# Fitting a minibinder to the sheet and loops of a DUF4279 protein

This site asks a binder to handle two kinds of chemistry at once. Its strands carry acidic and basic side chains among aromatic and aliphatic ones, and a neighbouring loop presents phenylalanine and proline between polar groups. Covering the nonpolar surface risks cutting the charges off from water, which is costly unless they receive partners.

The target is a DUF4279 domain-containing protein from Deinococcus: MSCILRVWGHFDVTAFLAGTDLTPHHVWREGEPQRFPSGIARDSGFLVAASPADFCQPEQQVEDVIAFLQTHHASLLKLNGLLTAADPDWDHTAAELDFGIEDRVGTLDERGQEIVLQGDHFPRALIQLAGQLGLGLTVSRYPRTLPEDAEA

The starting design is a minibinder of 65 residues: MSRKLILTERKREKLMEILEDLMEENGADEEIAELYEDVKNVPNDDPEDVYEIYWQVAKILRRFR

Backbone model:
């Protein structure tokens, strides 16, 4: 699943989520054990899928994310306020849409031709919604796995 | 995910080098050192762990840009 809304900062994440219809698949709380980095969490946060689409479907991710932001608009405005109140400079805080996109450049298309250019488009409507909600945008590019790169 | 995300040894070494450079530039930060050891030891065959490791490196880089 990709895109992921990634949030971290200093806030009562449990209380925030209880007032929303968000369905996070990962939640952590400051002062509790976490997996990565190993040890005690230094912040609180959550991860929630904003799209069920795959890395090879960036246009579907964008459509799904626009709908997700519209559906959760009030909750995400509240989140921005909570995070800003806790960390006005946003030095240790983030709220970002992480689009996971397969990087196909240098691999072959269905006709055996080398892909030399890949454009991924983020439309005006997405940029306006993210800006209204104080959300950052991240693109995480994942190379297509080639046989010689696949090691145990 | 439909594709397996793999942390090859070449990529593991690159991530460790990035974290070493951060420690040299910013002193002995405990969080960077903990992540360095996690990158060193994470199995390459659990895509969720590999994905999270990449994200944690990206997160810590954002603190020290």
């Amino acid at each position: 699943m990709s895109c992921i809304l990634r949030v971290w900062g200093h806030f009562d994440v449990t209380a925030f989520l209880a007032g929303t219809d968000l369905t996070p698949h990962h939640v952590w709380r400051e002062g509790e054990p976490q997996r990565f980095p190993s040890g005690i969490a230094r912040d609180s946060g959550f991860l929630v899928a904003a799209s069920p689409a795959d890395f090879c479907q960036p246009e579907q991710q964008v459509e799904d994310v626009i709908a997700f932001l519209q559906t959760h608009h009030a909750s995400l405005l509240k989140l921005n306020g909570l995070l800003t109140a806790a960390d006005p400079d946003w030095d240790h805080t983030a709220a970002e849409l992480d689009f996971g996109i397969e990087d196909r450049v240098g691999t072959l298309d269905e006709r055996g031709q080398e892909i030399v250019l890949q454009g991924d488009h983020f439309p005006r409507a997405l940029i306006q919604l993210a800006g209204q909600l104080g959300l950052g945008l991240t693109v995480s590019r994942y190379p297509r796995t080639l046989p010689e790169d696949a090691e145990a | 995910m439909s594709r397996k995300l793999i942390l090859t040894e070449r990529k593991r070494e690159k991530l460790m080098e990035i974290l070493e450079d951060l420690m040299e530039e910013n002193g002995a930060d405990e969080e960077i050192a903990e992540l360095y050891e996690d990158v060193k030891n994470v199995p390459n065959d659990d895509p969720e762990d590999v994905y999270e490791i990449y994200w944690q490196v990206a997160k810590i880089l954002r603190r020290f840009r």

All structures and binding effects here are inferred by computation, and none is observed experimentally. Each mutant is built on, and compared with, the best design so far, called the template. The first template is the starting design, which cannot be placed reliably on the target.

## Helix 2 and the binder's N-terminal loop

With T8F/D38S/K59L, the predicted affinity of the binder for the target falls. Neither template nor mutant settles into a dependable position, so no contact can explain the loss. The starting design remains the template.

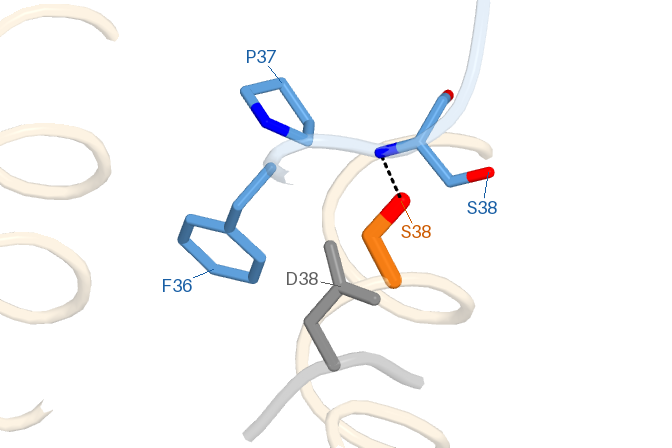
D38S is shown with the old side chain in gray, the new one in orange, and target Phe36, Pro37 and Ser38 in blue. These views use one predicted model apiece and draw its polar contacts as dashes; some don't hold up in repeat predictions, and the text doesn't count them.

The sequence containing R3S/E9K/N44A is predicted to bind the target more tightly. The binder now takes a defined position, with Ser3 in its N-terminal loop hydrogen-bonded to target Glu102. Lys9 in helix 1 and Ala44 in a later loop make no lasting contact. Although only the serine touches the target, the gain belongs to the three replacements jointly, and all enter the template.

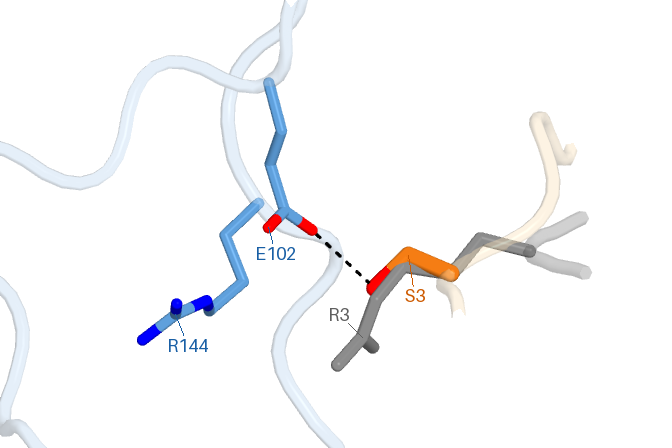
R3S is shown with target Glu102 and Arg144.

## Helix 3 and the target's sheet

Y51R renders the binder far stickier toward the target in the model. In helix 3, the old Tyr51 lies against target Ile4, Phe55 and Tyr142 and hydrogen-bonds to Asp98. Arg51 still rests on Ile4 and Phe55, but forms a salt bridge with Asp98 and hydrogen-bonds to the backbone of target Met1, Ser2 and Asp98.

Arginine probably suits this spot because its hydrocarbon stem covers nonpolar surface while its charged tip serves several acceptors. The gain comes despite the nearby positive charge of target Arg6 and the loss of a salt bridge between binder Arg62 and target Glu96. As the only replacement, Y51R earns the credit, and it is carried forward.

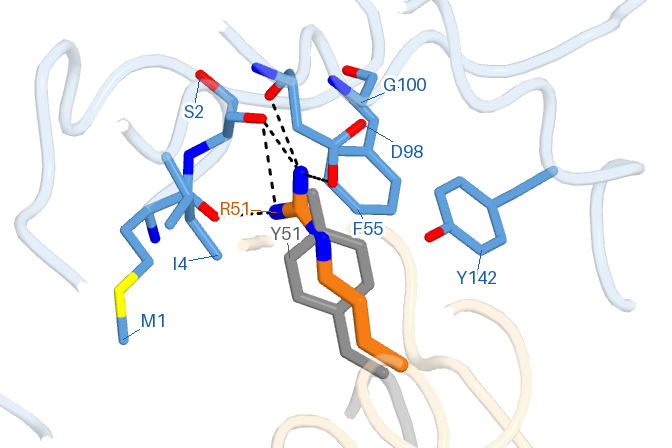
Y51R is shown among target Met1, Ser2, Ile4, Phe55, Asp98 and Tyr142.

## The target's Phe36 loop and the binder's outer surface

With I6L/E34R/D49T, the computed affinity stays about where it was. In helix 2, Glu34 gives up its salt bridge with target Arg42, and Arg34 only grazes Pro37 and Ser38. In helix 3, Thr49 keeps the contact with target Phe36 but exchanges a salt bridge to Arg35 for a hydrogen bond. Binder position 6 shifts from target Ala150 to Ala152, and binder Lys4 gains a backbone hydrogen bond to target Thr145. These changes may offset one another or simply matter little. The template is unchanged.

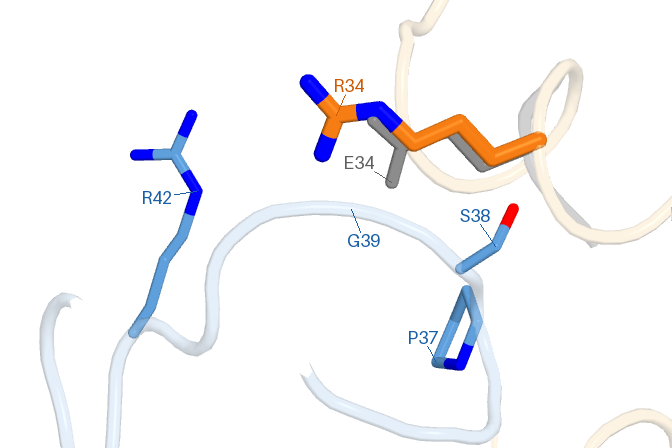
E34R is shown with target Pro37, Ser38, Gly39 and Arg42.

The sequence containing S2N/D38H/E48Y/Y54W is expected to bind far more loosely. In the template, Asp38 of helix 2 hydrogen-bonds to both the backbone and side chain of target Ser38, while Glu48 and Tyr54 of helix 3 touch target Met1 and Tyr142, respectively. Larger rings at these positions may crowd the interface, but the mutant has no reliable placement in which to check this. It is set aside.

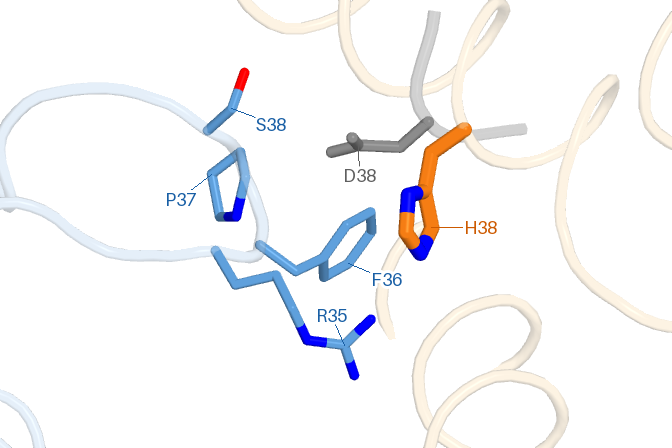
D38H is shown with target Arg35, Phe36, Pro37 and Ser38.

A33S/D46E/R63K leaves the modelled binder about as sticky as before. These mild replacements lie in helix 2, a loop and helix 3, and none of the positions holds a persistent target contact before or after. The template stands.

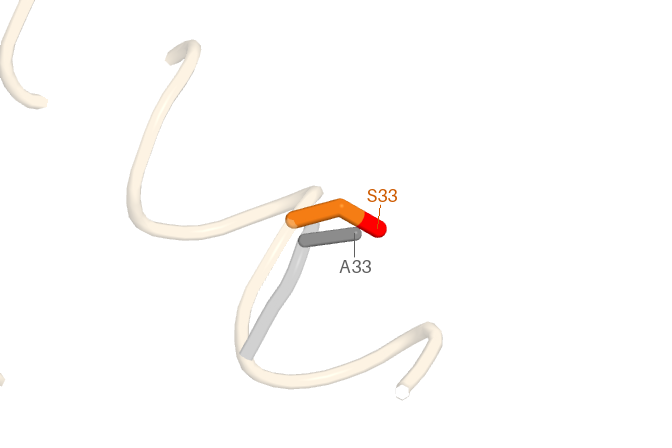
A33S is shown, with no target residue close enough to draw.

With E31F/A44V/R62P, the predicted affinity falls sharply. The contacts do not explain this: Phe31 in helix 2 keeps the glutamate's contact with target Arg42 and adds Pro37, while binder positions 44 and 62 have no steady partner. Proline lacks a backbone amide hydrogen and may disrupt helix 3, though its effect is not isolated. None of these replacements is kept.

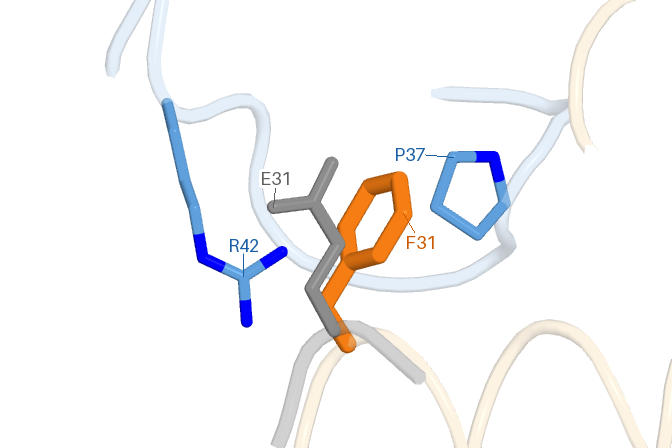
E31F is shown with target Pro37 and Arg42.

The sequence containing M1G/E34N/Q56E binds more tightly in the prediction. Asn34 trades the salt bridge with target Arg42 for contact with Ser38, including a hydrogen bond to its backbone, a natural role for a short amide. In helix 3, Glu56 loses the glutamine's hydrogen bond to the backbone of target Phe36 but lies against both Phe36 and Pro37. Binder Leu35 also reaches Pro37, while Gly1, like the methionine, only brushes target Asp54. A closer fit around the target loop may explain the gain, and this mutant becomes the template.

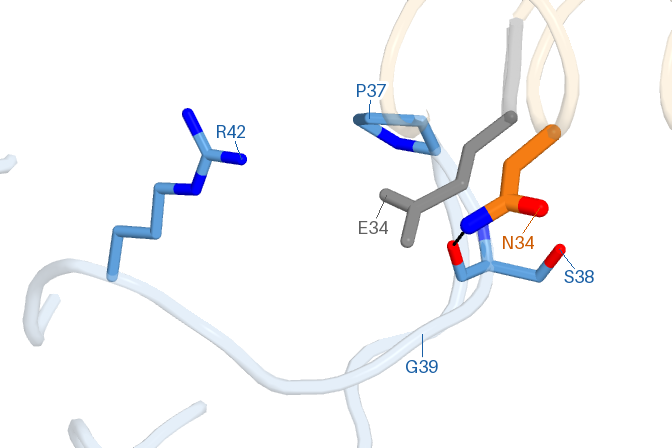
E34N is shown with target Pro37, Ser38, Gly39 and Arg42.

## Along helix 3 and its adjoining loop

R51N/E52M/K59Y renders the binder far less sticky in the model. Asn51 retains none of the arginine's contacts. Met52 touches target His26, Phe36 and Leu47 but cannot replace the salt bridge from Glu52 to target Arg6. Tyr59 meets target Arg6 and Trp8, while binder Trp55 moves off those residues onto Met1 and Ile4. The new contacts apparently fail to make up for two lost charge pairs on the sheet. The template is retained.

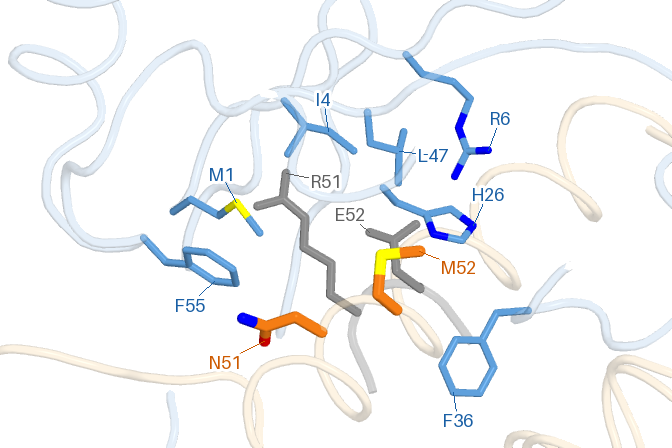
R51N/E52M is shown with target Met1, Ile4, Arg6, His26, Phe36, Leu47 and Phe55.

With K11Y/D38V/E48V/E52Y, the computed affinity drops steeply, and the binder no longer has a dependable position. Three carboxylates disappear, including those that engage target Ser38 and Arg6. Their loss is a plausible cause, but the four replacements cannot be separated, and all are dropped.

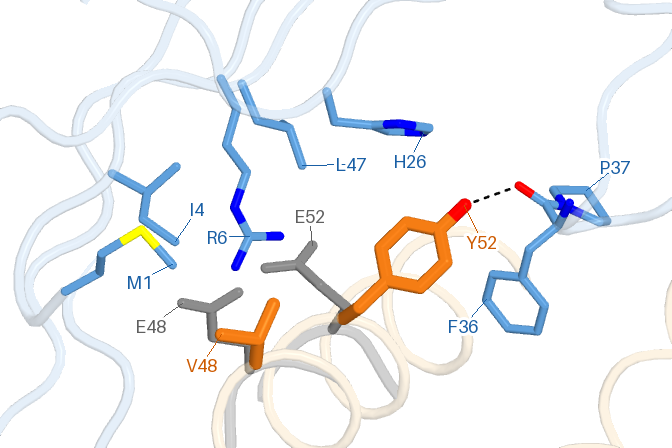
E48V/E52Y is shown with target Met1, Ile4, Arg6, His26, Phe36, Pro37 and Leu47.

The sequence containing N34Y/D49Y/R51I is predicted to bind far more loosely. Tyr34 touches target Ser38 without the hydrogen bond, Tyr49 touches target Phe36 without the salt bridge to Arg35, and Ile51 keeps only target Phe55. Each replacement preserves some packing and gives up polar bonds, suggesting that covering this surface is not enough. The template stays.

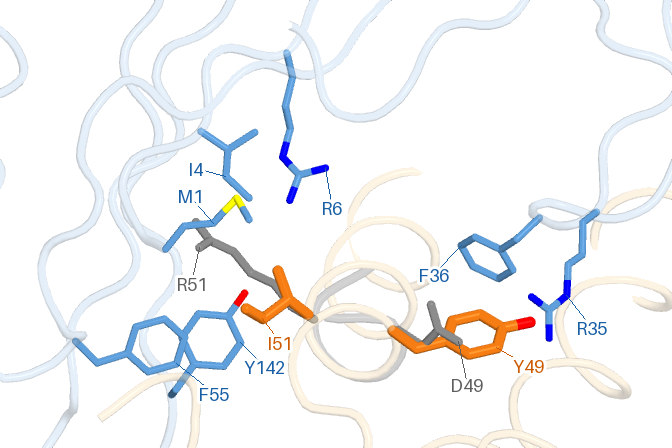
D49Y/R51I is shown with target Met1, Ile4, Arg6, Arg35, Phe36, Phe55 and Tyr142.

D46E makes the modelled binder neither appreciably more nor less sticky. Both acids sit in a binder loop without a steady target partner, so the extra methylene presumably has little to affect. Asp46 is retained.

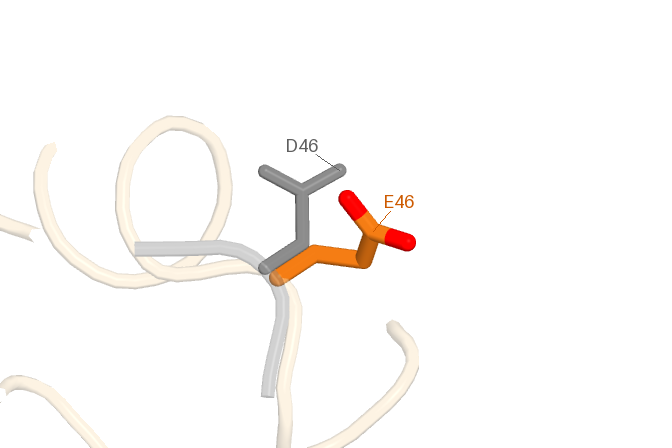
D46E is shown, with no target residue near enough to include.

With K9N/R51H/K59V, the expected affinity falls a long way. His51 hydrogen-bonds to target Arg6, Asp98 and Tyr142, but lacks the salt bridge and backbone bonds of Arg51. Shorter and mostly neutral, histidine seems a poor substitute. However, Val59 also loses the lysine's contact with target Trp8, so position 51 may not account for everything. Binder position 9 remains without a partner. This mutant is not carried forward.

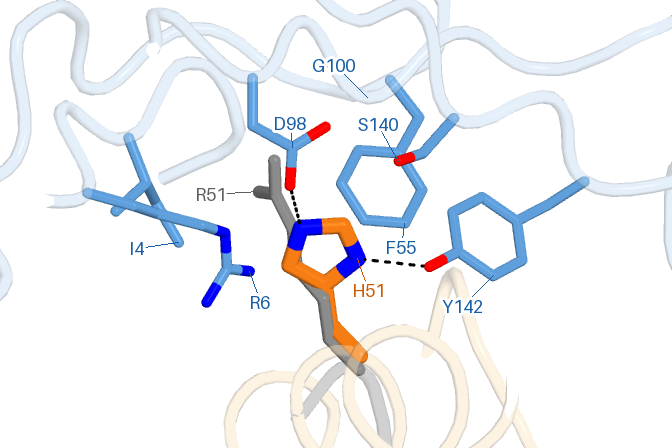
R51H is shown with target Ile4, Arg6, Phe55, Asp98 and Tyr142.

## The flanks at target Tyr142 and Ser38

The sequence containing K11L/K14A/I53V/Y54R is computed to bind more tightly. In helix 3, Val53 and Arg54 meet target Phe36 and Tyr142, respectively, as their predecessors do. In helix 1, Leu11 and Ala14 hold no lasting contact. Elsewhere, binder Lys4 gains a backbone hydrogen bond to target Thr145, and binder Leu35 draws back from Pro37. These small shifts do not clearly explain the gain. All four replacements join the template.

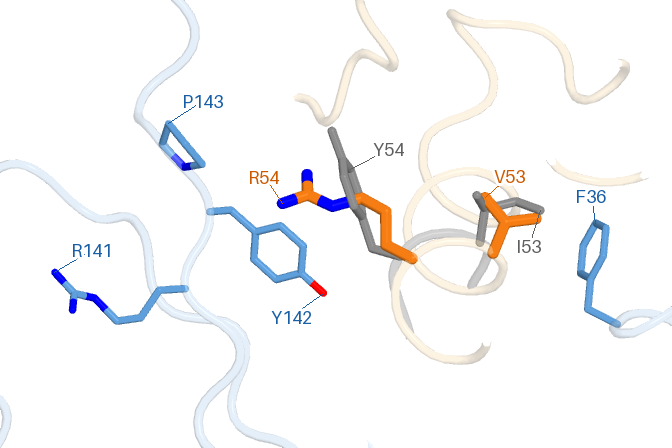
I53V/Y54R is shown with target Phe36, Arg141, Tyr142 and Pro143.

L5F/E31H/D38E/E48H renders the binder much less sticky in the prediction. Phe5, in the N-terminal loop, keeps target Tyr142 but loses Phe55, and His31 touches target Arg42 without a salt bridge. The bond from binder Lys4 to Thr145 also goes, while His48 remains marginal. Glu38 still hydrogen-bonds to target Ser38 but lies against Pro37 instead of Phe36, so its extra length may alter the fit. Several losses could add up here, and the template is kept.

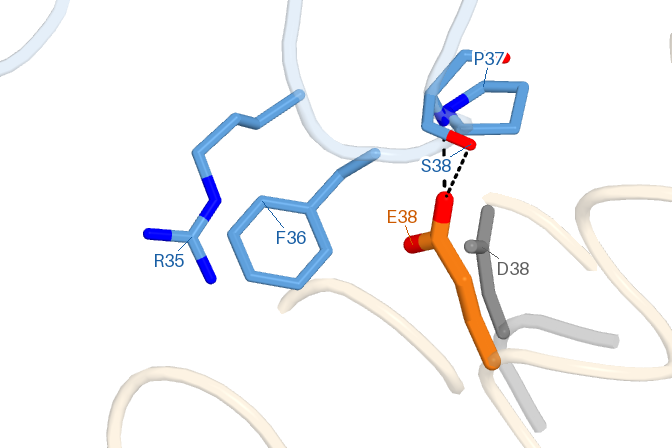
D38E is shown with target Arg35, Phe36, Pro37 and Ser38.

With K9M/D29R/R54Q/E56A, the predicted affinity is essentially unchanged. Arg29, in a binder loop, loses the aspartate's salt bridge to target Arg42. Gln54 only skims target Tyr142, Ala56 keeps Phe36 but not Pro37, and Met9 has no partner. Binder Leu35 returns to target Pro37, which may compensate, or the lost contacts may be worth little. The template remains the same.

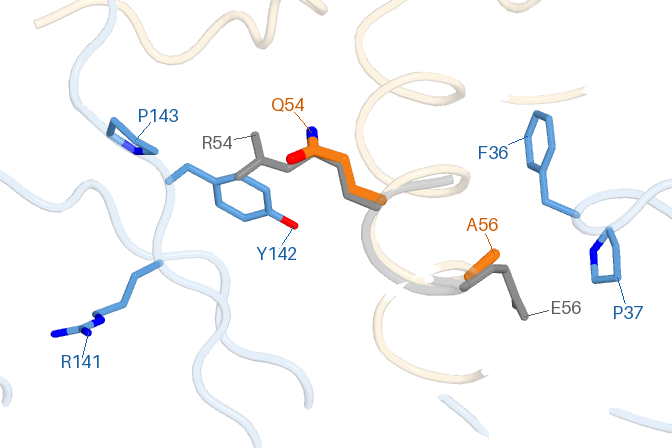
R54Q/E56A is shown with target Phe36, Pro37, Arg141, Tyr142 and Pro143.

## The rim around the binder's N-terminus

The sequence containing S3T/N34D/L35H binds far more loosely in the model. Yet contacts are added: Thr3 reaches target Phe55 and hydrogen-bonds to Glu102, where the template's Ser3 now has no stable contact, and binder Ser2 bonds to target Asp54. The cost may lie in helix 2. Asp34 cannot donate a side-chain hydrogen bond as asparagine can and loses the link to the backbone of target Ser38, while His35 puts a polar ring against Pro37. The mutant is set aside.

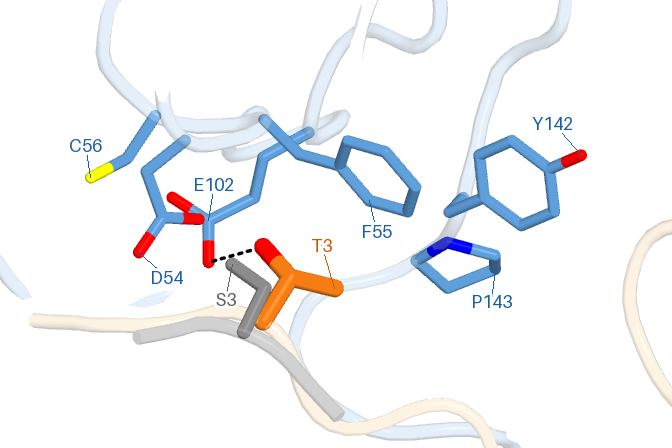
S3T is shown with target Asp54, Phe55, Cys56, Glu102, Tyr142 and Pro143.

T8V/D29E/R62S is predicted to leave the binder less sticky. Val8 loses a faint contact with target Asp149, Glu29 fails to keep the salt bridge to Arg42, and Ser62 loses the one that Arg62 makes with Glu96 in this template. The bond from binder Lys4 to Thr145 disappears too. Since the mutant containing D29R tolerates losing its bridge, the other changes seem likelier causes. The template is retained.

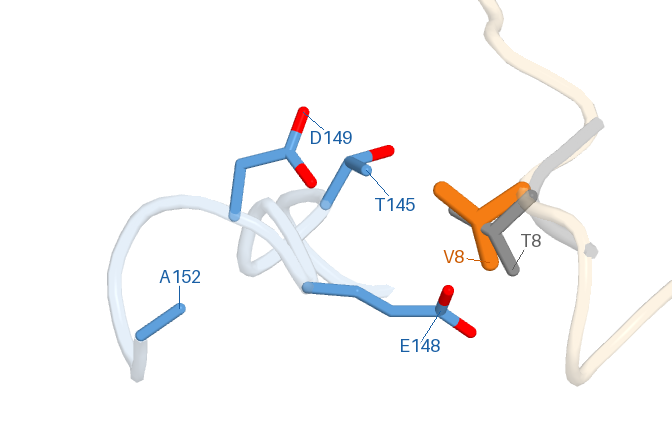
T8V is shown with target Thr145, Glu148, Asp149 and Ala152.

## The whole interface

The best design carries M1G/R3S/E9K/K11L/K14A/E34N/N44A/Y51R/I53V/Y54R/Q56E. Its interface is modelled with confidence, and its predicted binding is far better than that of the starting design.

Its sequence is: GSSKLILTKRLREALMEILEDLMEENGADEEIANLYEDVKNVPADDPEDVREVRWEVAKILRRFR

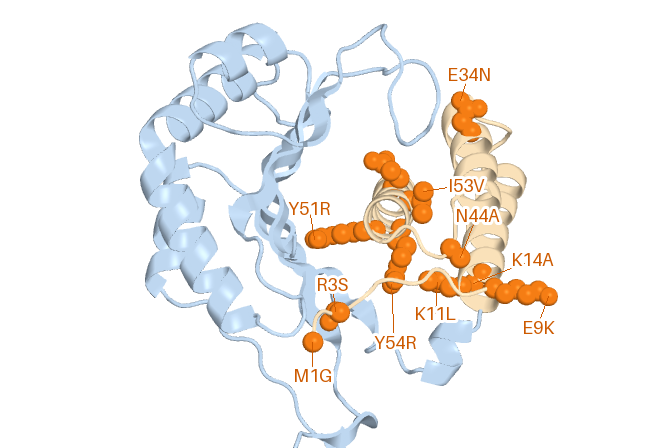
The final complex is shown with the target in pale blue, the binder in pale orange, and side chains that differ from the start as orange spheres.

The predictions most clearly favor arginine at binder position 51, where it pairs with target Asp98, bonds to the target backbone and covers Ile4, Phe55 and Tyr142. Tyrosine does far worse in a direct comparison, as do mutants that include asparagine, isoleucine or histidine there. Along the same helix, the favored design places an acid at 52 against target Arg6, tryptophan at 55 across Arg6 and Trp8, a long side chain at 59 on Trp8, and arginine at 62 near Glu96.

At the target's Phe36 loop, the predictions favor a hydrogen-bonding amide at binder position 34 and a short acid at 38, both engaging target Ser38, with binder Asp49 and Glu31 pairing with target Arg35 and Arg42. On the other flank, binder Leu5 covers target Phe55 and Tyr142. These preferences are less certain because they rest on contacts and grouped replacements.

Mild changes away from the interface appear tolerated. The predictions argue against exchanging matched polar contacts for bulk alone and, more tentatively, against placing proline in helix 3 or enlarging the side chain at binder position 38.